Client: The target is UPF0102 protein A3D03_05255, from the Microgenomates group: MKSKNNLLLGRLGEKEAEKYLSSKNYKIIARNFRTRNGEIDIVAQESNILVFVEVKTRRNNKFGLPEEAITPWKIRALIRAAQYFLLTKNKLSSSYRIDVVSIKLDENDKPEQIKLYKNITL

The starting nanobody, numbered sequentially along its chain, is: EVQLVESGGGLVQPGGSLTLSCAASGSGFSFYTMAWYRQAPGKKRELVAGIFSDGNTLYMDSVKGRFTISRDNAKNSVYLQMNSLRAEDTAVYYCAALRTTRTGRLLSYWGQGTLVTVSS

Backbone model:
């Protein structure tokens, strides 16, 4: 039941995350991959590794919080969704990891800070 | 380093039933995601059903409602109950096991397959 503002904020963040990831030589493969048990914001590839990306976007005054804002339950859900992708896309021989992109937008919806946290399941 | 051995394949008439079994050897079975794939003649191998280590399942639309995947961690086994079989279900069925290491690497293992033929 949540607000249109949260949906818009999330979509703006995902758009900025794609630009940022592309600038870091990630190749974007899929957006908003949905399963019954979870959703992956961005699926990308860095070299020969599949990367499942969670995008965190906000406007408040906190800058680039660590991935500690991602609960263990969310990490498990992301792993399940990643395995769902691997199974259904027949990618069983692939290496994979989960990254987080944290984006702070300013009052004009421009990126003020972007942080990339690689391999958060370590 | 898990070895997977499938059994239970055979010839069956349309509308019939078969149960496939996959016995795993080696350690750590309870941590694996298990899946059944199939490959029909001249076609690419495709997912049929999966069962995650926590027991959650997934099914491809072509088999939903007809096939049931289950696991028995005490016997290191996974099963595929196939009901209401159709000619298009004819394929070699493969058991697969997946594990994600702590460093995020995906390890996969495959059985040799068991043939299911659905024929009038």
């Amino acid at each position: 039941m949540k607000s249109k503002n949260n949906l818009l904020l999330g979509r703006l963040g995902e758009k900025e995350a794609e630009k940022y990831l592309s600038s870091k030589n990630y190749k974007i493969i899929a957006r908003n991959f949905r399963t019954r048990n979870g959703e992956i914001d961005i699926v990308a590839q860095e070299s020969n590794i599949l990367v499942f990306v969670e995008v965190k976007t906000r406007r408040n005054n906190k800058f680039g919080l660590p991935e500690e804002a991602i609960t263990p339950w969310k990490i498990r859900a992301l792993i399940r969704a990643a395995q769902y992708f691997l199974l259904t896309k027949n990618k069983l021989s692939s290496s994979y990891r989960i990254d987080v992109v944290s984006i702070k937008l300013d009052e004009n919806d421009k990126p003020e800070q972007i942080k990339l946290y690689k391999n958060i399941t370590l | 380093e898990v070895q997977l051995v499938e059994s239970g394949g055979g010839l069956v008439q349309p509308g019939g039933s078969l149960t496939l079994s996959c016995a795993a050897s080696g350690s750590g079975f309870s941590f694996y995601t298990m899946a059944w794939y199939r490959q029909a003649p001249g076609k690419k191998r495709e997912l049929v059903a999966g069962i995650f280590s926590d027991g959650n399942t997934l099914y491809m639309d072509s088999v939903k409602g007809r096939f049931t995947i289950s696991r028995d961690n005490a016997k290191n086994s996974v099963y595929l109950q196939m009901n209401s079989l159709r000619a298009e279900d004819t394929a070699v069925y493969y058991c697969a096991a997946l594990r994600t290491t702590r460093t995020g690497r995906l390890l996969s293992y495959w059985g040799q397959g068991t043939l299911v033929t659905v024929s009038s």

Consultant: Every structure and every effect on binding here comes from computation rather than experiment.

Client: The binder's Leu58, in CDR2, rests against the target's Tyr84. Does binding rise after L58F?

Consultant: Yes, it is predicted to rise, and this design becomes the current lead. Phe58 keeps target Tyr84 and also reaches Leu87, while binder Phe52 gains contact with Tyr84. The larger ring probably covers this hydrophobic helix face more fully.

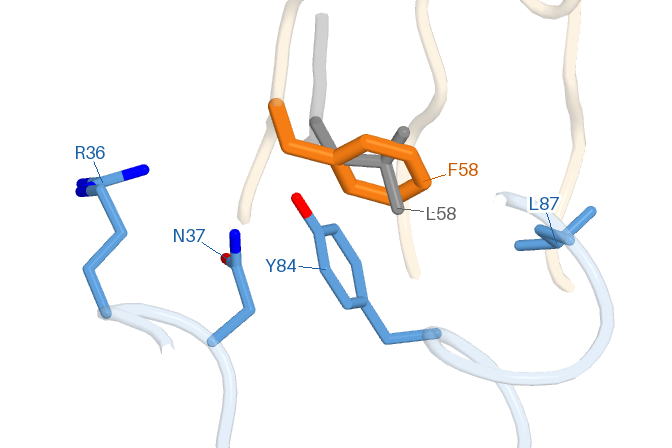
L58F, with the old side chain gray, the new one orange, and target Arg36, Asn37, Tyr84 and Leu87 blue. Only one of the repeated predictions is pictured each time, with dashes for its possible hydrogen bonds; only those that persist from model to model count as bonds in the text.

Client: Leu98 in CDR3 lies against target Gln83, Leu87 and Leu92. How do you rate L98S?

Consultant: Neutral, most likely, so the lead stands. Ser98 trades that packing for a backbone hydrogen bond to target Gln83. Binder Leu106 and Ser108 gain contacts, which may offset the losses here and nearby.

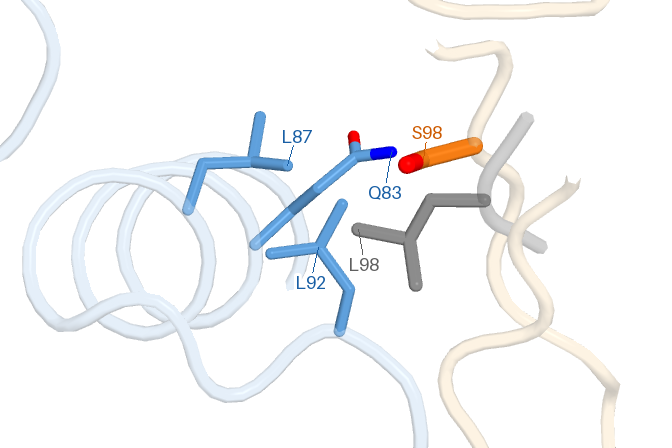
L98S beside target Gln83, Leu87 and Leu92.

Client: Thr57 in CDR2 only grazes target Asn37. What does T57R do to affinity?

Consultant: Nothing meaningful; predicted affinity holds steady, and Thr57 stays. Arginine also just brushes Asn37, so its length and charge apparently find no partner.

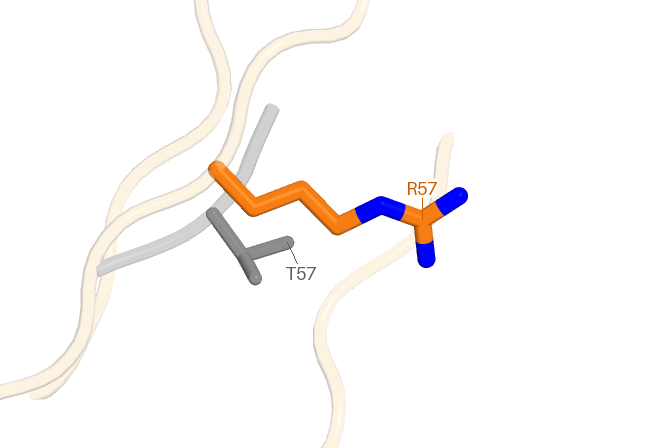
T57R, with no target residue near enough to be drawn.

Client: Phe52 in CDR2 contacts target Asn37, Arg80 and Tyr84. Is it true that F52T would impair recognition?

Consultant: True, recognition is predicted to suffer badly, and the change is dropped. No reliable bound arrangement emerges, so there are no new contacts to describe. A small polar residue presumably cannot fill the ring's space.

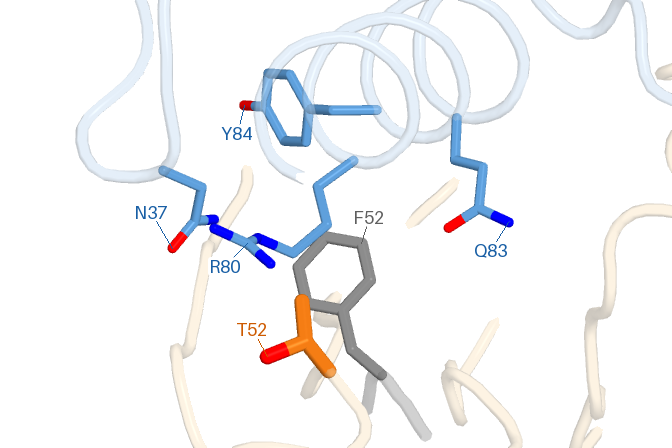
F52T with target Asn37, Arg80, Gln83 and Tyr84.

Client: Thr33 in CDR1 hydrogen-bonds to target Gln83. What is the expected outcome of T33R relative to the current lead?

Consultant: Likely much impaired, so Thr33 remains. The binder cannot be placed on the target with confidence. Arginine may be too long for a spot where a short side chain already reaches the helix.

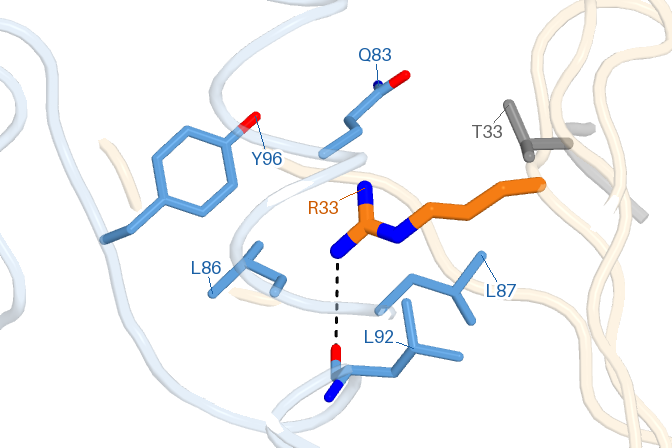
T33R with target Gln83, Leu86, Leu87, Leu92 and Tyr96.

Client: Back at binder Phe52, against target Asn37, Arg80 and Tyr84, how would you characterise the impact of F52L on the bound state?

Consultant: The modelled bound state is strongly destabilised, and Phe52 is kept. Again there is no trustworthy pose. Since leucine and threonine both fare poorly, the ring's size or flat shape seems to matter beyond hydrophobicity alone.

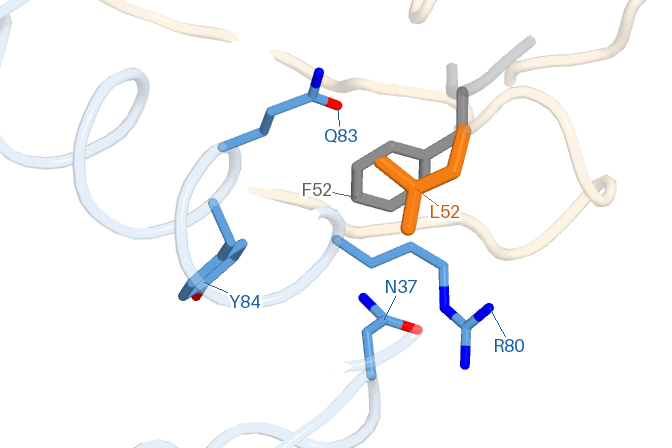
F52L with target Asn37, Arg80, Gln83 and Tyr84.

Client: Does binding rise after L98Y, replacing the binder leucine that meets target Gln83, Leu87 and Leu92?

Consultant: No, predicted binding stays flat, and the lead is unchanged. Tyr98 still meets target Leu87 and Leu92, but binder Tyr37 loses its hold on both, while binder Thr57 and Met60 gain contacts. With serine also tolerated, position 98 looks permissive.

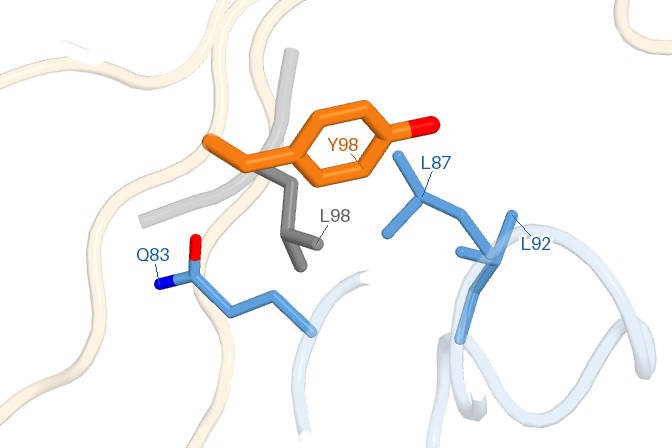
L98Y beside target Gln83, Leu87 and Leu92.

Client: Asn56 in CDR2 scarcely reaches target Arg80. How do you rate N56I?

Consultant: Beneficial, most likely, and it joins L58F in the current lead. Ile56 settles against Arg80, plausibly using the hydrocarbon stretch of that side chain as a packing surface. Elsewhere some contacts go and others form, including binder Met60 with target Tyr84.

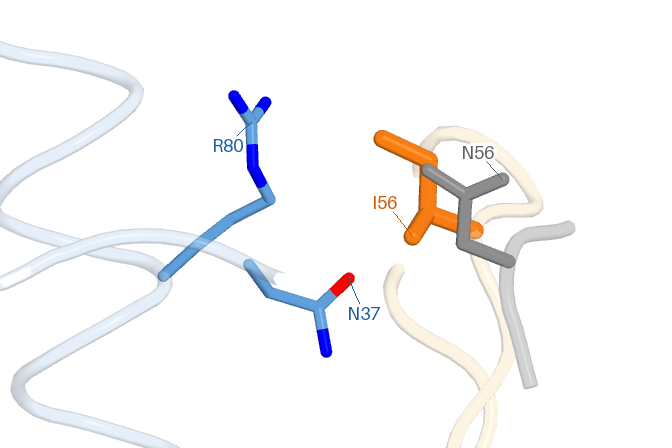
N56I near target Asn37 and Arg80.

Client: With binder Ile56 now resting on target Arg80, what does I56V do to affinity?

Consultant: It lowers predicted affinity, so Ile56 stays. Valine only skims target Asn37 and Arg80, and the contacts gained elsewhere with isoleucine disappear. Being one carbon smaller, it probably lacks the reach.

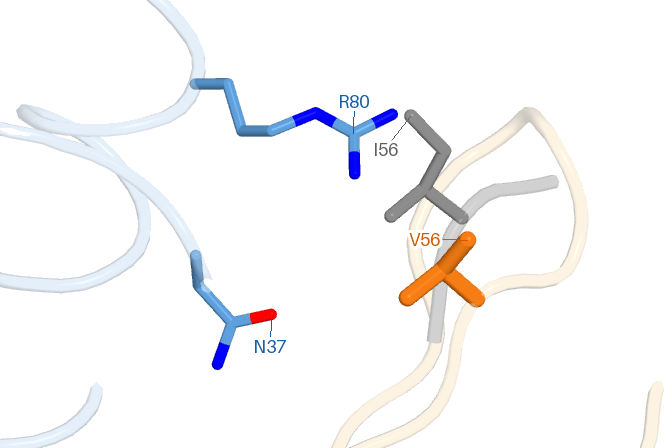
I56V near target Asn37 and Arg80.

Client: Arg102 in CDR3 lightly brushes target Asn119, Thr121 and Leu122. Would R102N impair recognition?

Consultant: Yes, recognition is expected to be impaired, and Arg102 is retained. Asn102 just grazes target Leu122, while binder Thr100 loses target Gln83 and bonds to Tyr96 instead. Binder Leu98 also leaves target Leu86. The cost may be indirect, since the contacts at 102 explain little.

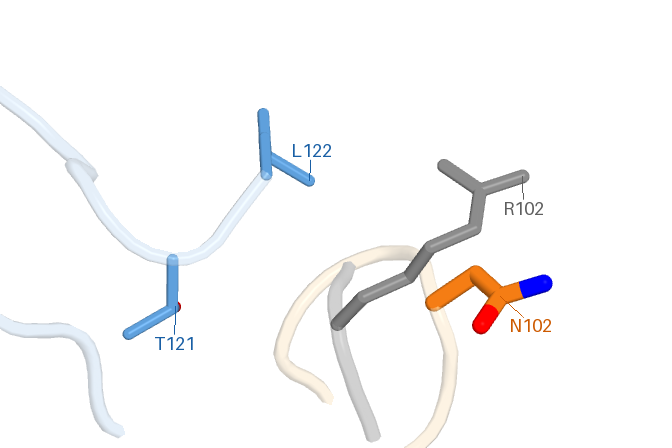
R102N near target Thr121 and Leu122.

Client: Binder Phe58 covers target Tyr84 and Leu87. What do you expect from F58V relative to the current lead?

Consultant: Binding is likely to be severely impaired, so Phe58 stays. Val58 keeps Tyr84 but misses Leu87, and binder Met60, Thr100 and Thr101 lose contacts too. Leucine also falls short of Leu87, which suggests that spanning both target residues is what counts.

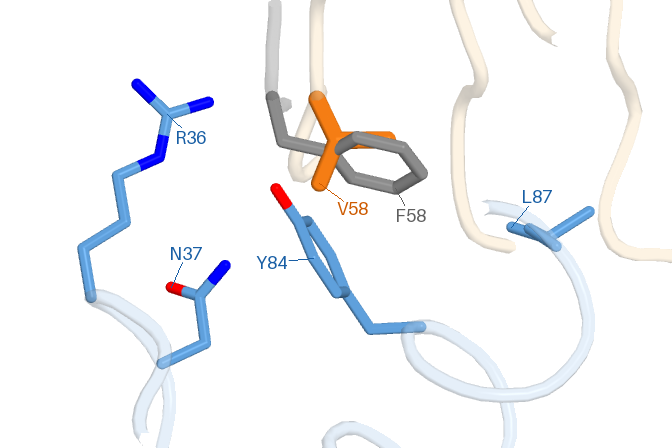
F58V with target Arg36, Asn37, Tyr84 and Leu87.

Client: Thr100 in CDR3 hydrogen-bonds to target Gln83 and sits against it and Tyr96. How does T100L affect the bound state?

Consultant: Its computed stability is essentially unaltered, and Thr100 remains. Leu100 touches target Ile79, Ala82, Gln83, Leu86 and Tyr96, but gives up the hydrogen bond, and binder Phe52, Ile56 and Leu106 lose some packing. The gains and losses appear to cancel.

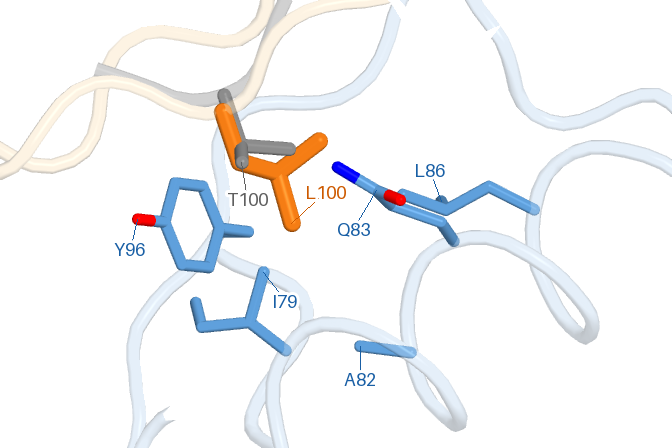
T100L among target Ile79, Ala82, Gln83, Leu86 and Tyr96.

Client: Leu106 in CDR3 contacts target Leu86, Ser94 and Tyr96. Does binding rise after L106I?

Consultant: Yes, predicted binding rises, and the current lead now carries L58F, N56I and L106I. Ile106 keeps those partners and adds target Leu92 and Ser95. The side chains are the same size, so branching nearer the backbone probably fits better between this helix and loop.

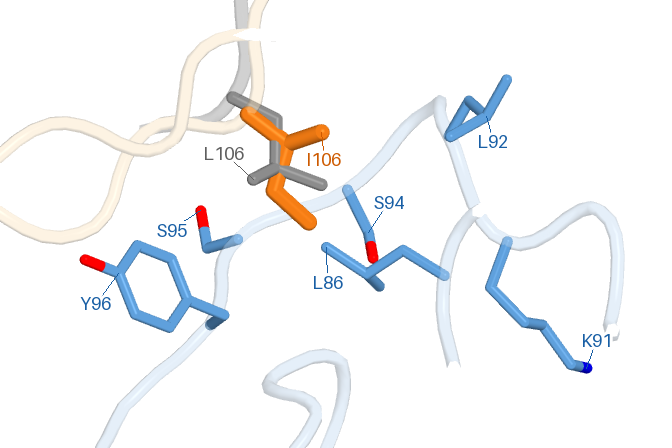
L106I among target Leu86, Leu92, Ser94, Ser95 and Tyr96.

Client: In this lead, binder Arg102 makes a backbone hydrogen bond to target Thr121. How do you rate R102F?

Consultant: Most likely neutral, and it is not carried forward. Phe102 loses the bond and only skirts target Thr121 and Leu122, while binder Leu47 slips off target Thr88. The ring seems to find nothing to lie against.

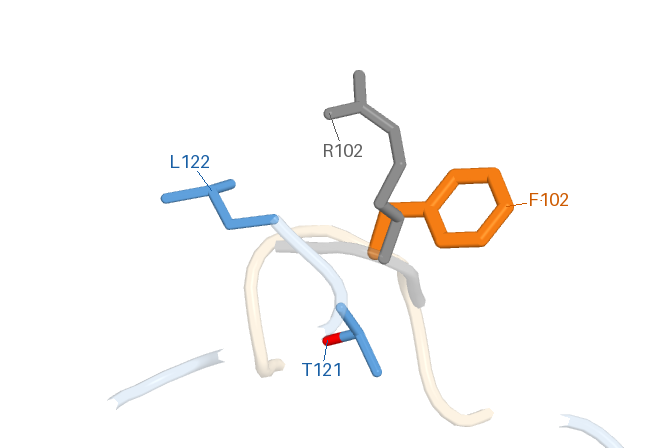
R102F near target Thr121 and Leu122.

Client: And what does R102S do to affinity, replacing that same binder arginine bonded to target Thr121?

Consultant: Modelled affinity holds steady, so the lead stands. Ser102 makes only glancing contact with target Tyr96, Thr121 and Leu122. Arginine thus seems dispensable in this lead; the penalty for asparagine arises in the earlier Leu106 design and has no clear explanation.

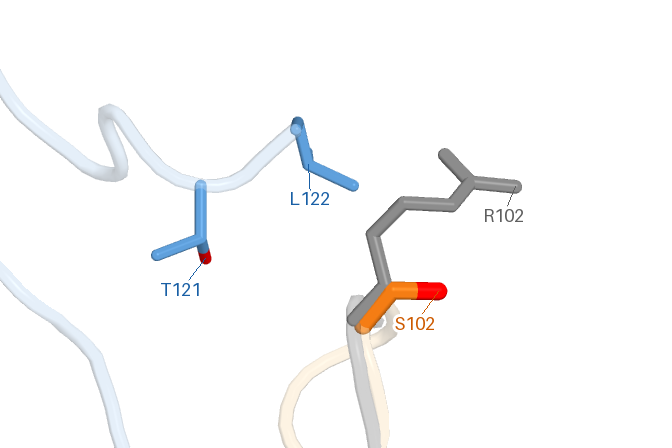
R102S near target Thr121 and Leu122.

Client: Gly104 in CDR3 shares a backbone-to-backbone hydrogen bond with target Tyr96. Is it true that G104V would impair recognition?

Consultant: Not true; predicted recognition stays level, and the lead keeps glycine. Val104 preserves the bond and adds packing with target Ile49, Ser95 and Tyr96, while binder Arg102 loses its bond to target Thr121. There is apparently room for a side chain, without net benefit.

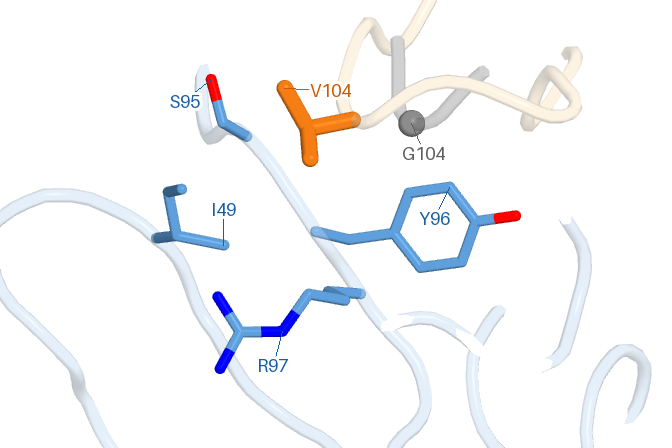
G104V with target Ile49, Ser95, Tyr96 and Arg97.

Client: Binder Ile106 nestles among target Leu86, Leu92, Ser94, Ser95 and Tyr96. What is the expected outcome of I106M?

Consultant: Likely far weaker binding than the current lead, which keeps Ile106. Met106 meets target Gln83, Leu86 and Leu92 but leaves Ser94 through Tyr96, and the backbone hydrogen bonds of binder Thr101 and Arg102 vanish. The flexible, unbranched chain may brace CDR3 poorly against the target.

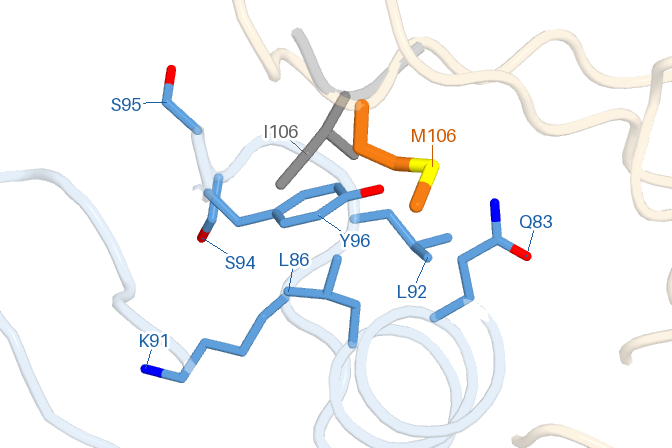
I106M among target Gln83, Leu86, Leu92, Ser94, Ser95 and Tyr96.

Client: How would you characterise I106P, replacing that isoleucine between target Leu86 and the stretch from Leu92 to Tyr96?

Consultant: The bound state is predicted to be destabilised, so isoleucine stays. Pro106 retains only target Ser94 and Ser95, and the same backbone bonds are lost. Its compact ring probably cannot reach the hydrophobic side chains and may constrain the loop.

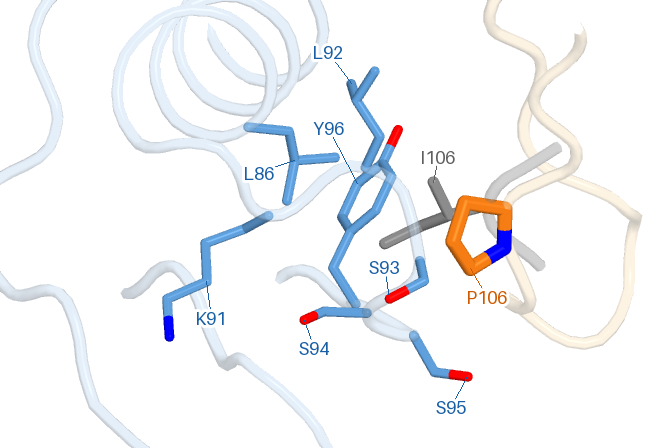
I106P among target Leu86, Leu92, Ser94, Ser95 and Tyr96.

Client: Which design is best overall?

Consultant: The one combining L58F, N56I and L106I. Its interface is confidently modelled, and its predicted binding is far better than the start's: EVQLVESGGGLVQPGGSLTLSCAASGSGFSFYTMAWYRQAPGKKRELVAGIFSDGITFYMDSVKGRFTISRDNAKNSVYLQMNSLRAEDTAVYYCAALRTTRTGRILSYWGQGTLVTVSS

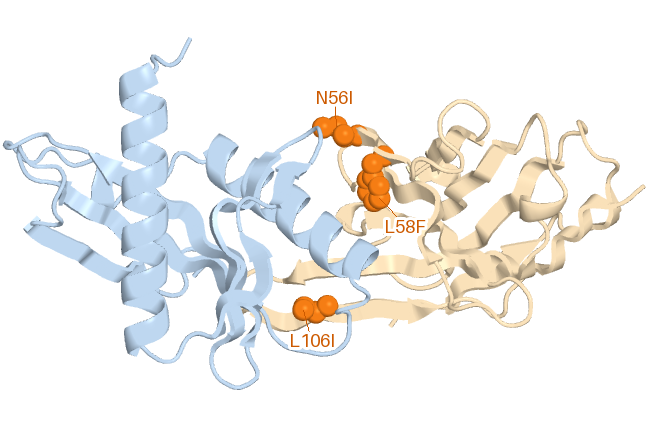
The whole final complex, with the target pale blue, the binder pale orange, and side chains that differ from the start as orange spheres.

Client: What does this target want from a binder?

Consultant: The predictions favor closely fitted hydrophobic packing along the target helix from Arg80 to Thr88 and the following stretch to Tyr96. In CDR2, that means aromatic Phe52 and aliphatic Ile56 against target Arg80, with Phe58 bridging target Tyr84 and Leu87. In CDR3, branched Ile106 spans target Leu86, Leu92 and Ser94 through Tyr96.

Polar contacts surround this packing. Binder Thr33 and Thr100 bond to target Gln83, and CDR3 makes backbone bonds with target Tyr96. Binder Asp54 forms a salt bridge with target Arg80, and framework Tyr37, Leu47 and Trp110 together cover target Leu87, Thr88 and Leu92, though no design varies those binder residues.

The predictions argue against smaller nonaromatic residues at binder positions 52 and 58, valine at 56, arginine at 33, methionine or proline at 106, and asparagine at 102. Positions 57, 98, 100 and 104 tolerate the changes tried without improving, so extra contact alone is no assurance of better predicted binding.